# Variants of a minibinder against a Bacteroides DUF4468 protein

The target was a DUF4468 domain-containing protein from Bacteroides.

Target sequence: MASISNKIIVLCCCFVSTTFVWGQNGKHFVFPEYQEGQIVYKNKKVNKVELNYNKATEEMVYTGSDGKKMALHPIDQIDTIYFEKRSFIPSGNSFEEVLLSGKYPLYASYHCRLSIGAQNIGYGSSSTTAIDNISSLNTGGEMYQLKLPENYKVEPYTIYTIEINGKRERFRRIKEVIKIFPERKKEIMNFQKKNKLKNDNEGIIQLIQYISSL

Starting minibinder: MTAQEYYEILIVLQGILKVLKKWLYDMLESGDYDEEEYNEVDAAFLAVLTLYRMIRAKYRVREEEEKAAQ

This is the structural model for those sequences.
Amino acid sequence: MASISNKIIVLCCCFVSTTFVWGQNGKHFVFPEYQEGQIVYKNKKVNKVELNYNKATEEMVYTGSDGKKMALHPIDQIDTIYFEKRSFIPSGNSFEEVLLSGKYPLYASYHCRLSIGAQNIGYGSSSTTAIDNISSLNTGGEMYQLKLPENYKVEPYTIYTIEINGKRERFRRIKEVIKIFPERKKEIMNFQKKNKLKNDNEGIIQLIQYISSL
Amino acid sequence: MTAQEYYEILIVLQGILKVLKKWLYDMLESGDYDEEEYNEVDAAFLAVLTLYRMIRAKYRVREEEEKAAQ
């Protein structure tokens, strides 16, 4: 809590604090700020650039030499992107984060759902009007760099994938892990209760590590 | 095709992407979804996303050309 919270508090104290609380279009980004990433290519070349991951467009976004934000494409020659202690690998046309290696490899894919706030939808809106109102999302430039309009809600969510005997199993919540390991139902339920696990990366990592130890 | 015309296509594609993402999300929320249906909708989402990325690139080039001509 201390290091991240302290940095946020210091920033708010130096600036108009409402800007940082209200202006975080960062909910559709994995990181609160662009930060240095190390792109390692399959041919072993390395490129260091400021990156972030846009959950809405499912793209790595970098700062070009002209200061403009650009989507990182193509990705098929990328092996891994590292951000200090976190790593992302290409998966399909996007990226996943590697959360665990070893007995049960664990990955996270990051997504978000965008929706229009009830005021715009509930007043004067129709199905055709709803499509017209999407114009305020604008082009990818808006989704990369700028705040979404205030009447939009950003609903981030994570899909986890666990690899068991070469097969990938998708889940979002701890309860679904019971379906993957039905023989461990009692152990999973007890571990979740005892440790008060939440449906987030840390809780999922702890649970899968526990199952791996059994 | 003009920058304005590309922009109009992007707006339509964004709307489709939102609906498909909501469909995928609702399936996951149900907790009891057909895996094949999920994969079909996900493939459709990726196809539309690929088209969106292509049109976005064309929009940016055309927009710059029209600005330079002013």
């Amino acid at each position: 809590m201390a290091s991240i919270s302290n940095k946020i508090i210091v920033l708010c104290c130096c600036f108009v604090s409402t800007t940082f609380v209200w202006g975080q279009n960062g909910k559709h980004f994995v990181f609160p700020e662009y930060q240095e990433g190390q792109i390692v290519y399959k041919n072993k070349k390395v490129n260091k650039v400021e990156l972030n991951y846009n959950k809405a467009t499912e793209e790595m976004v970098y700062t070009g030499s002209d200061g403009k934000k650009m989507a990182l494409h193509p990705i098929d020659q990328i092996d891994t992107i590292y951000f200090e202690k976190r790593s992302f690998i290409p998966s399909g046309n996007s990226f996943e984060e590697v959360l665990l290696s070893g007995k049960y490899p664990l990955y996270a894919s990051y997504h978000c759902r965008l929706s229009i706030g009830a005021q715009n939808i509930g007043y004067g809106s129709s199905s055709t009007t709803a499509i017209d109102n999407i114009s305020s999302l604008n082009t990818g430039g808006e989704m990369y760099q700028l705040k979404l309009p205030e009447n939009y809600k950003v609903e981030p969510y994570t899909i986890y994938t666990i690899e068991i005997n070469g097969k990938r199993e998708r889940f979002r919540r701890i309860k679904e892990v019971i379906k993957i390991f039905p023989e461990r139902k009692k152990e999973i339920m007890n571990f979740q209760k005892k440790n008060k696990l939440k449906n987030d990366n840390e809780g999922i990592i702890q649970l899968i590590q526990y199952i791996s130890s059994l | 095709m003009t920058a304005q015309e590309y922009y109009e296509i992007l707006i339509v594609l964004q709307g489709i992407l939102k609906v498909l993402k909501k469909w995928l999300y609702d399936m996951l929320e149900s907790g009891d979804y057909d895996e094949e249906e999920y994969n079909e909708v996900d493939a459709a989402f990726l196809a539309v996303l690929t088209l969106y990325r292509m049109i976005r690139a064309k929009y940016r080039v055309r927009e710059e050309e029209e600005k330079a001509a002013q």

Nothing was tested at the bench; all structures and effects on binding were computed predictions.

Step 1. Arg56His ranked far lower than the starting design. On the binder's second helix, Arg56 had formed a salt bridge with target Glu59 and rested against target Tyr144. Histidine is shorter and mostly uncharged, so it probably could not keep that pairing, although the variant could not be placed reliably on the target.

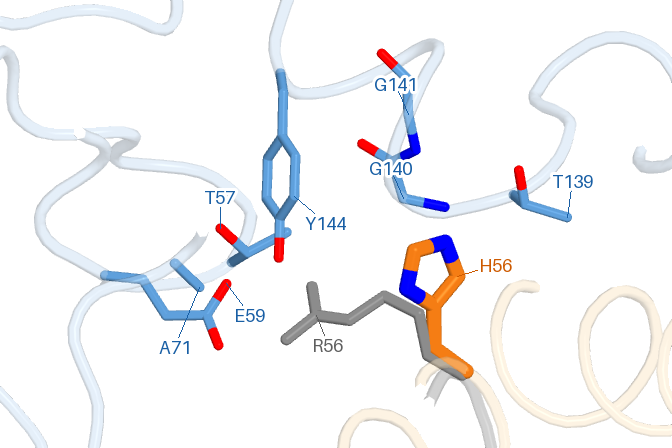
Arg56His overlaid on the earlier pose near target Glu59 and Tyr144, with the old side chain gray, the new one orange and target residues blue. Only one of the repeated predictions is pictured each time, with dashes for its possible hydrogen bonds; the description keeps to bonds found in a majority of the models.

Step 2. Tyr38Met was predicted to be strongly deleterious. Tyr38, on the second helix, had lain against target Arg170, and with methionine the binding mode became uncertain. A flat aromatic ring offers arginine a surface that a flexible thioether does not, which may explain the loss.

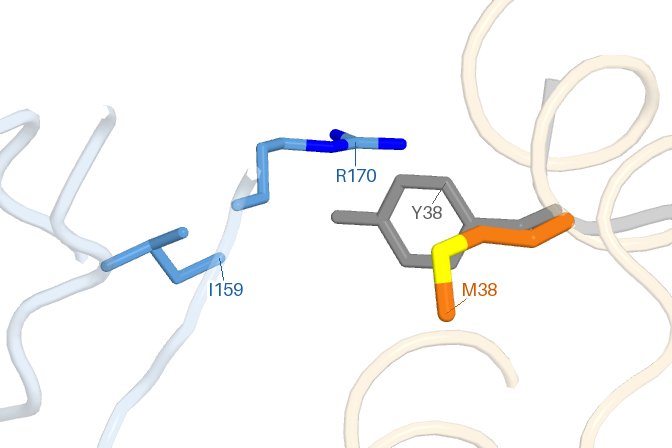
Tyr38Met beside target Ile159 and Arg170.

Step 3. Lys22Tyr, on the first helix, was far inferior by the score. The lysine had only grazed target Arg113, so lost contacts hardly explained the result. A bulky ring may have been difficult to accommodate, but there was no dependable model of the complex to check.

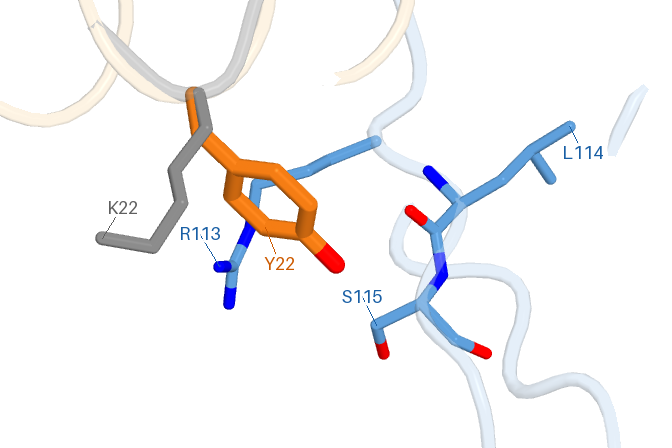
Lys22Tyr overlaid on the earlier pose near target Arg113, Leu114 and Ser115.

Step 4. Gly15Met/Leu28Met/Ala44Val ranked lower than the start. On the first helix, Met15 brushed target Ile134 where glycine had made no lasting contact, while Met28 kept the leucine's packing against target Ile159 and Arg172 and added Phe171. Position 44, on the second helix, had no stable partner before or after. Binder Tyr7 also picked up target Asn138. These added contacts did not explain the decline, and no single swap could be blamed.

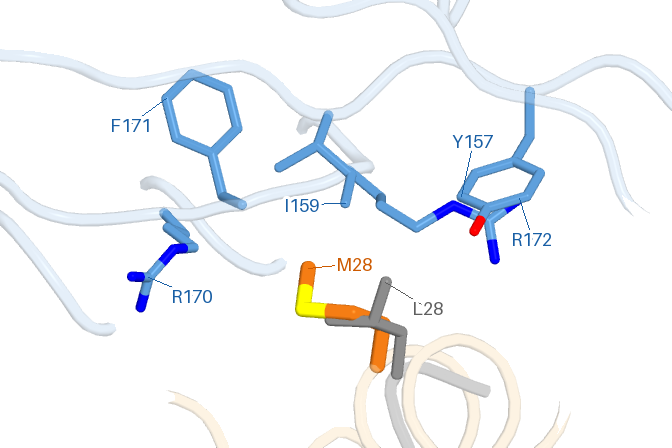
Leu28Met among target Ile159, Phe171 and Arg172.

Step 5. Glu35Leu/Arg56Tyr/Arg60Ile was predicted to be highly deleterious. All three swaps removed charges from the second helix, where Glu35 had paired with target Arg170, Arg56 had paired with target Glu59, and both binder arginines had leaned on target Tyr144. No convincing complex emerged, plausibly because neutral side chains could not replace the salt bridges.

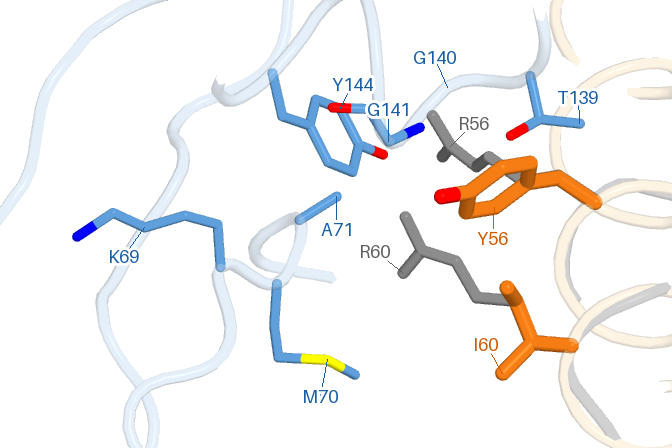
Arg56Tyr and Arg60Ile overlaid on the earlier pose near target Met70 and Tyr144.

Step 6. With Arg53Tyr, the design ranked far lower. From the second helix, Arg53 had hydrogen-bonded to the target backbone at Thr57, Glu58 and Asn93, packed against Glu59 and His73, and formed a salt bridge with Glu59. Tyrosine has neither the charge nor the fan of hydrogen-bond donors for such a network, a likely reason the variant found no well-defined placement.

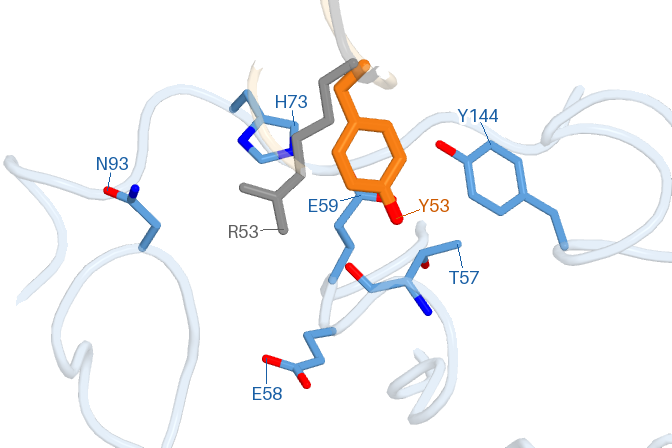
Arg53Tyr overlaid on the earlier pose among target Thr57, Glu58, Glu59, His73 and Asn93.

Step 7. Phe45Tyr ranked higher than the start and became the running best. The phenylalanine, on the second helix, had only skimmed target Glu58, whereas tyrosine hydrogen-bonded to it. The added hydroxyl apparently gave this acidic residue a polar partner without sacrificing the ring.

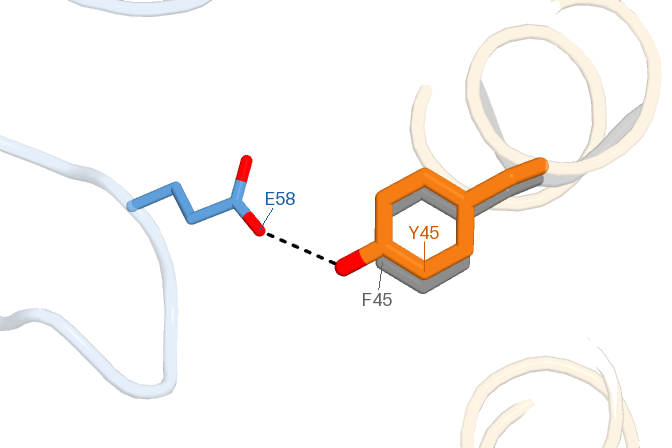
Phe45Tyr next to target Glu58.

Step 8. Arg53Gln was far inferior to the running best by the score. Its position on the target was too uncertain to show what remained of the arginine's backbone hydrogen bonds. Glutamine can donate such bonds, but it is shorter and cannot form a salt bridge with target Glu59. Together with step 6, this suggested that the site needed arginine's reach and charge as well as polarity.

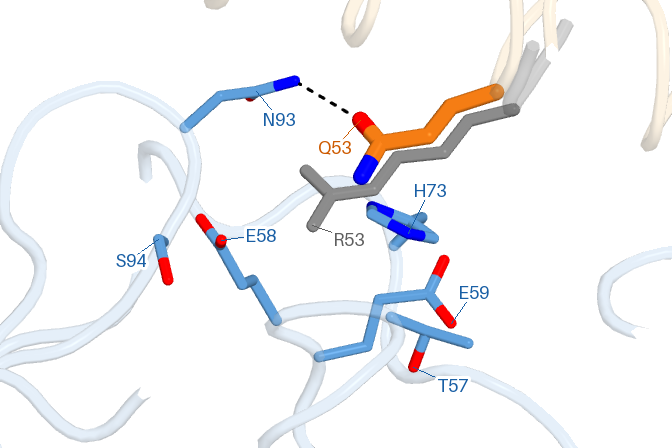
Arg53Gln among target Thr57, Glu58, Glu59 and Asn93.

Step 9. Tyr7Met was predicted to be neutral and was not kept. Tyr7, on the first helix, had bonded to the backbone of target Ser135 in the starting design but had no persistent contact in the running best. Methionine settled against target Asn138 and Thr139, polar loop residues that perhaps offered little to a hydrophobic side chain.

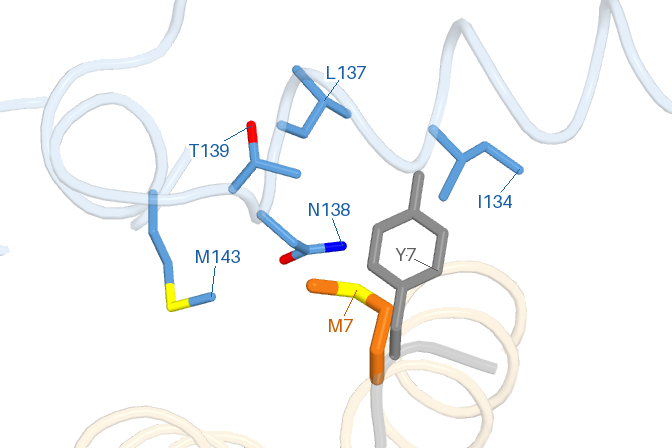
Tyr7Met near target Asn138, Thr139 and Met143.

Step 10. Tyr7Gln/Tyr38Ile/Arg56Lys ranked far lower. Binder Tyr7 had no regular partner to lose, but Tyr38 had packed against target Arg170, and Arg56 had both paired with target Glu59 and hydrogen-bonded to target Tyr144. The variant gave no trustworthy complex. Steps 1 and 2 made positions 38 and 56 the likelier causes, since isoleucine lacks the ring and lysine keeps arginine's charge without its geometry, but their effects were not separated.

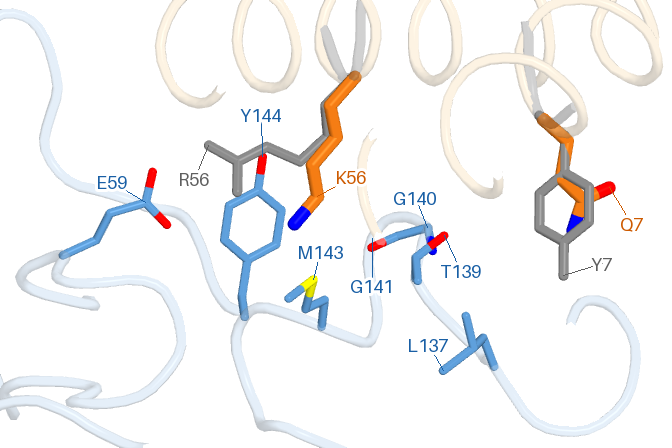
Arg56Lys and Tyr7Gln overlaid on the earlier pose near target Glu59, Thr139 and Tyr144.

Step 11. The prediction for Leu10Thr/Lys21Trp/Tyr25Trp, all on the first helix, was strongly deleterious. Leu10 had made no consistent contact, but Lys21 had formed a salt bridge with target Glu58 and a hydrogen bond to target His111, and Tyr25 had lain against target Arg113 and Tyr157. The lost charge or the bulk of the indoles could have been responsible; the modelled arrangement was too doubtful to tell.

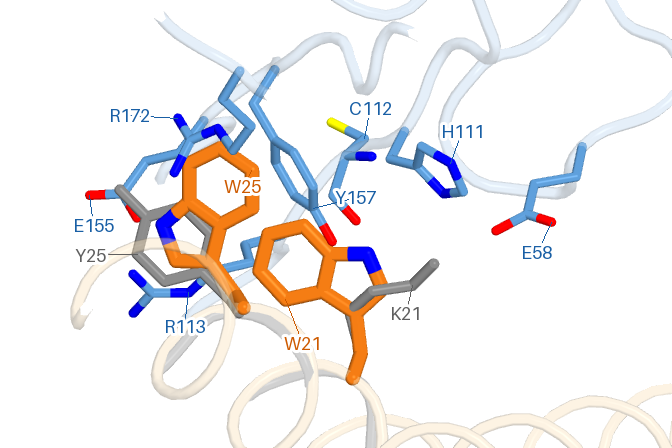
Lys21Trp and Tyr25Trp overlaid on the earlier pose near target Glu58, His111, Arg113 and Tyr157.

Step 12. Leu49Gln was far superior by the score and joined Phe45Tyr in the running best. On the second helix, leucine had made only glancing contact with target Glu58, whereas glutamine hydrogen-bonded to both Glu58 and Asn93. Binder Leu46 also gained packing and a backbone hydrogen bond with target Asn93, although binder Tyr45 lost its bond to Glu58. An amide, able to both donate and accept, seemed much better matched to this polar patch than a hydrocarbon.

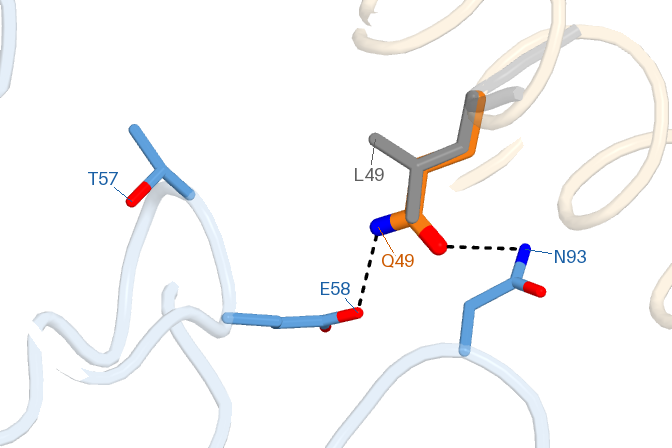
Leu49Gln beside target Thr57, Glu58 and Asn93.

Step 13. Arg60Phe ranked about level with the running best and was not carried forward. Late in the second helix, the arginine had by then been resting on target Met70. Phenylalanine lay against target Tyr144 instead, and binder Tyr45 regained its bond to target Glu58. This looked like an even trade of packing partners, with little need for a charge at position 60.

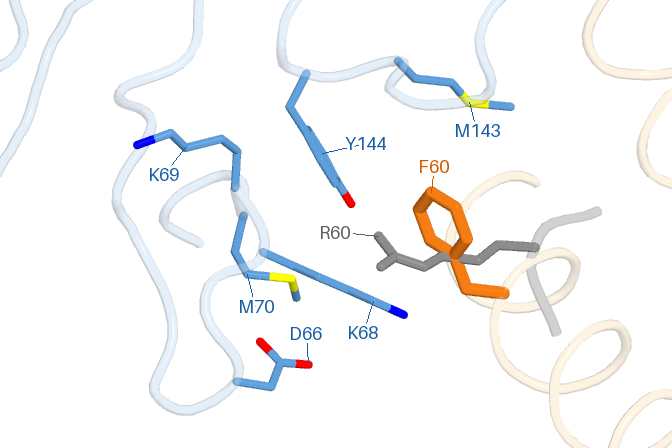
Arg60Phe near target Met70, Met143 and Tyr144.

Step 14. Leu28His was inferior by the score. Histidine kept the leucine's contact with target Arg172 but exchanged target Ile159 for Phe171. Elsewhere, binder Asn39 lost a hydrogen bond to target Arg170, while binder Leu10 gained contact with target Met143. A polar ring probably suited the aliphatic Ile159 less well than leucine did, and the lost bond may have added to the cost.

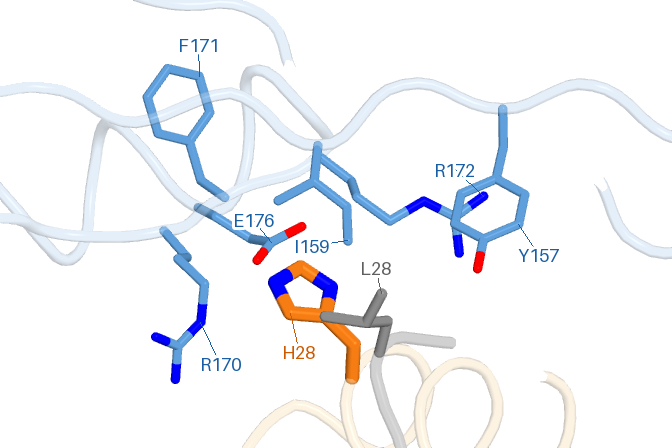
Leu28His among target Ile159, Arg170, Phe171 and Arg172.

Step 15. Lys18Asp/Lys22Asn/Arg60Phe was predicted to be beneficial, and all three swaps were kept. On the first helix, Lys18 had lightly touched target Leu114 and Asn133, and aspartate retained only the slight contact with Leu114. Asn22 hydrogen-bonded to target Arg113, replacing a lysine that had brought a like charge near it. Phe60 nestled against target Gly140, Met143 and Tyr144, and binder Tyr7 and Leu10 also gained packing against Met143. Since Arg60Phe alone had been neutral, the gain presumably involved one or both lysine swaps, possibly acting together with it.

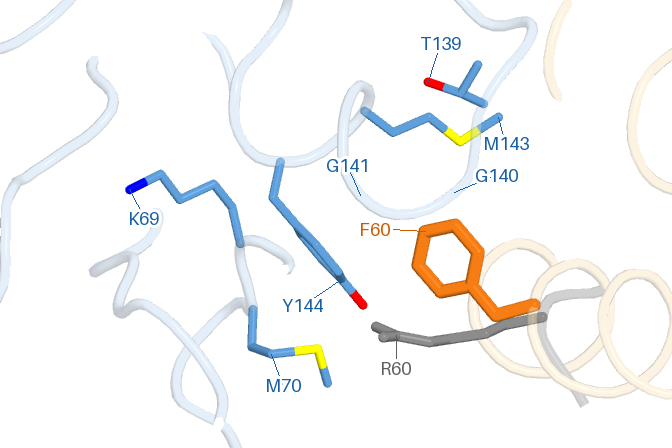
Arg60Phe beside target Gly140, Met143 and Tyr144.

The best design overall carried Lys18Asp/Lys22Asn/Phe45Tyr/Leu49Gln/Arg60Phe. It ranked far higher than the start, and its interface was predicted with confidence.

Final sequence: MTAQEYYEILIVLQGILDVLKNWLYDMLESGDYDEEEYNEVDAAYLAVQTLYRMIRAKYFVREEEEKAAQ

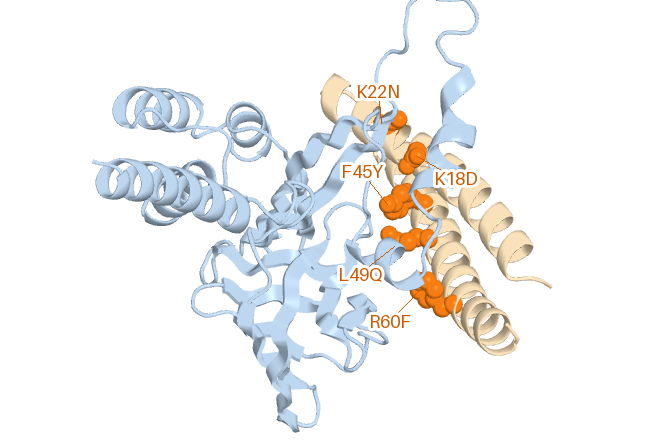
The whole final complex, with the target pale blue, the binder pale orange and side chains that differ from the start as orange spheres.

The predictions favored, above all, a binder that met the target's polar patch at Glu58, Glu59 and Asn93 with matching charges and hydrogen bonds. That meant arginine at binder positions 53 and 56 and glutamine at 49. Tyrosine was preferred to phenylalanine at 45, although in the final model it only packed against Glu58. Binder Lys21 also paired with Glu58, but like Tyr25 it was changed only in combination.

Around the target's Ile159, Arg170 and Arg172, the predictions favored tyrosine at binder position 38 and leucine at 28, with binder Glu29 and Glu35 supplying salt bridges to this basic region. The best combination also placed a small neutral amide at 22, beside target Arg113, and an aromatic ring at 60, against target Met143 and Tyr144, though positions 7 and 60 each accepted a swap with little effect. The changes to avoid were replacing Arg53 or Arg56, removing the ring at 38, and putting a bulky ring at 22 or a polar one at 28. Extra packing alone did not reliably improve predicted binding, whereas every step that ranked higher included a new hydrogen bond from a swapped side chain to a charged or polar target residue.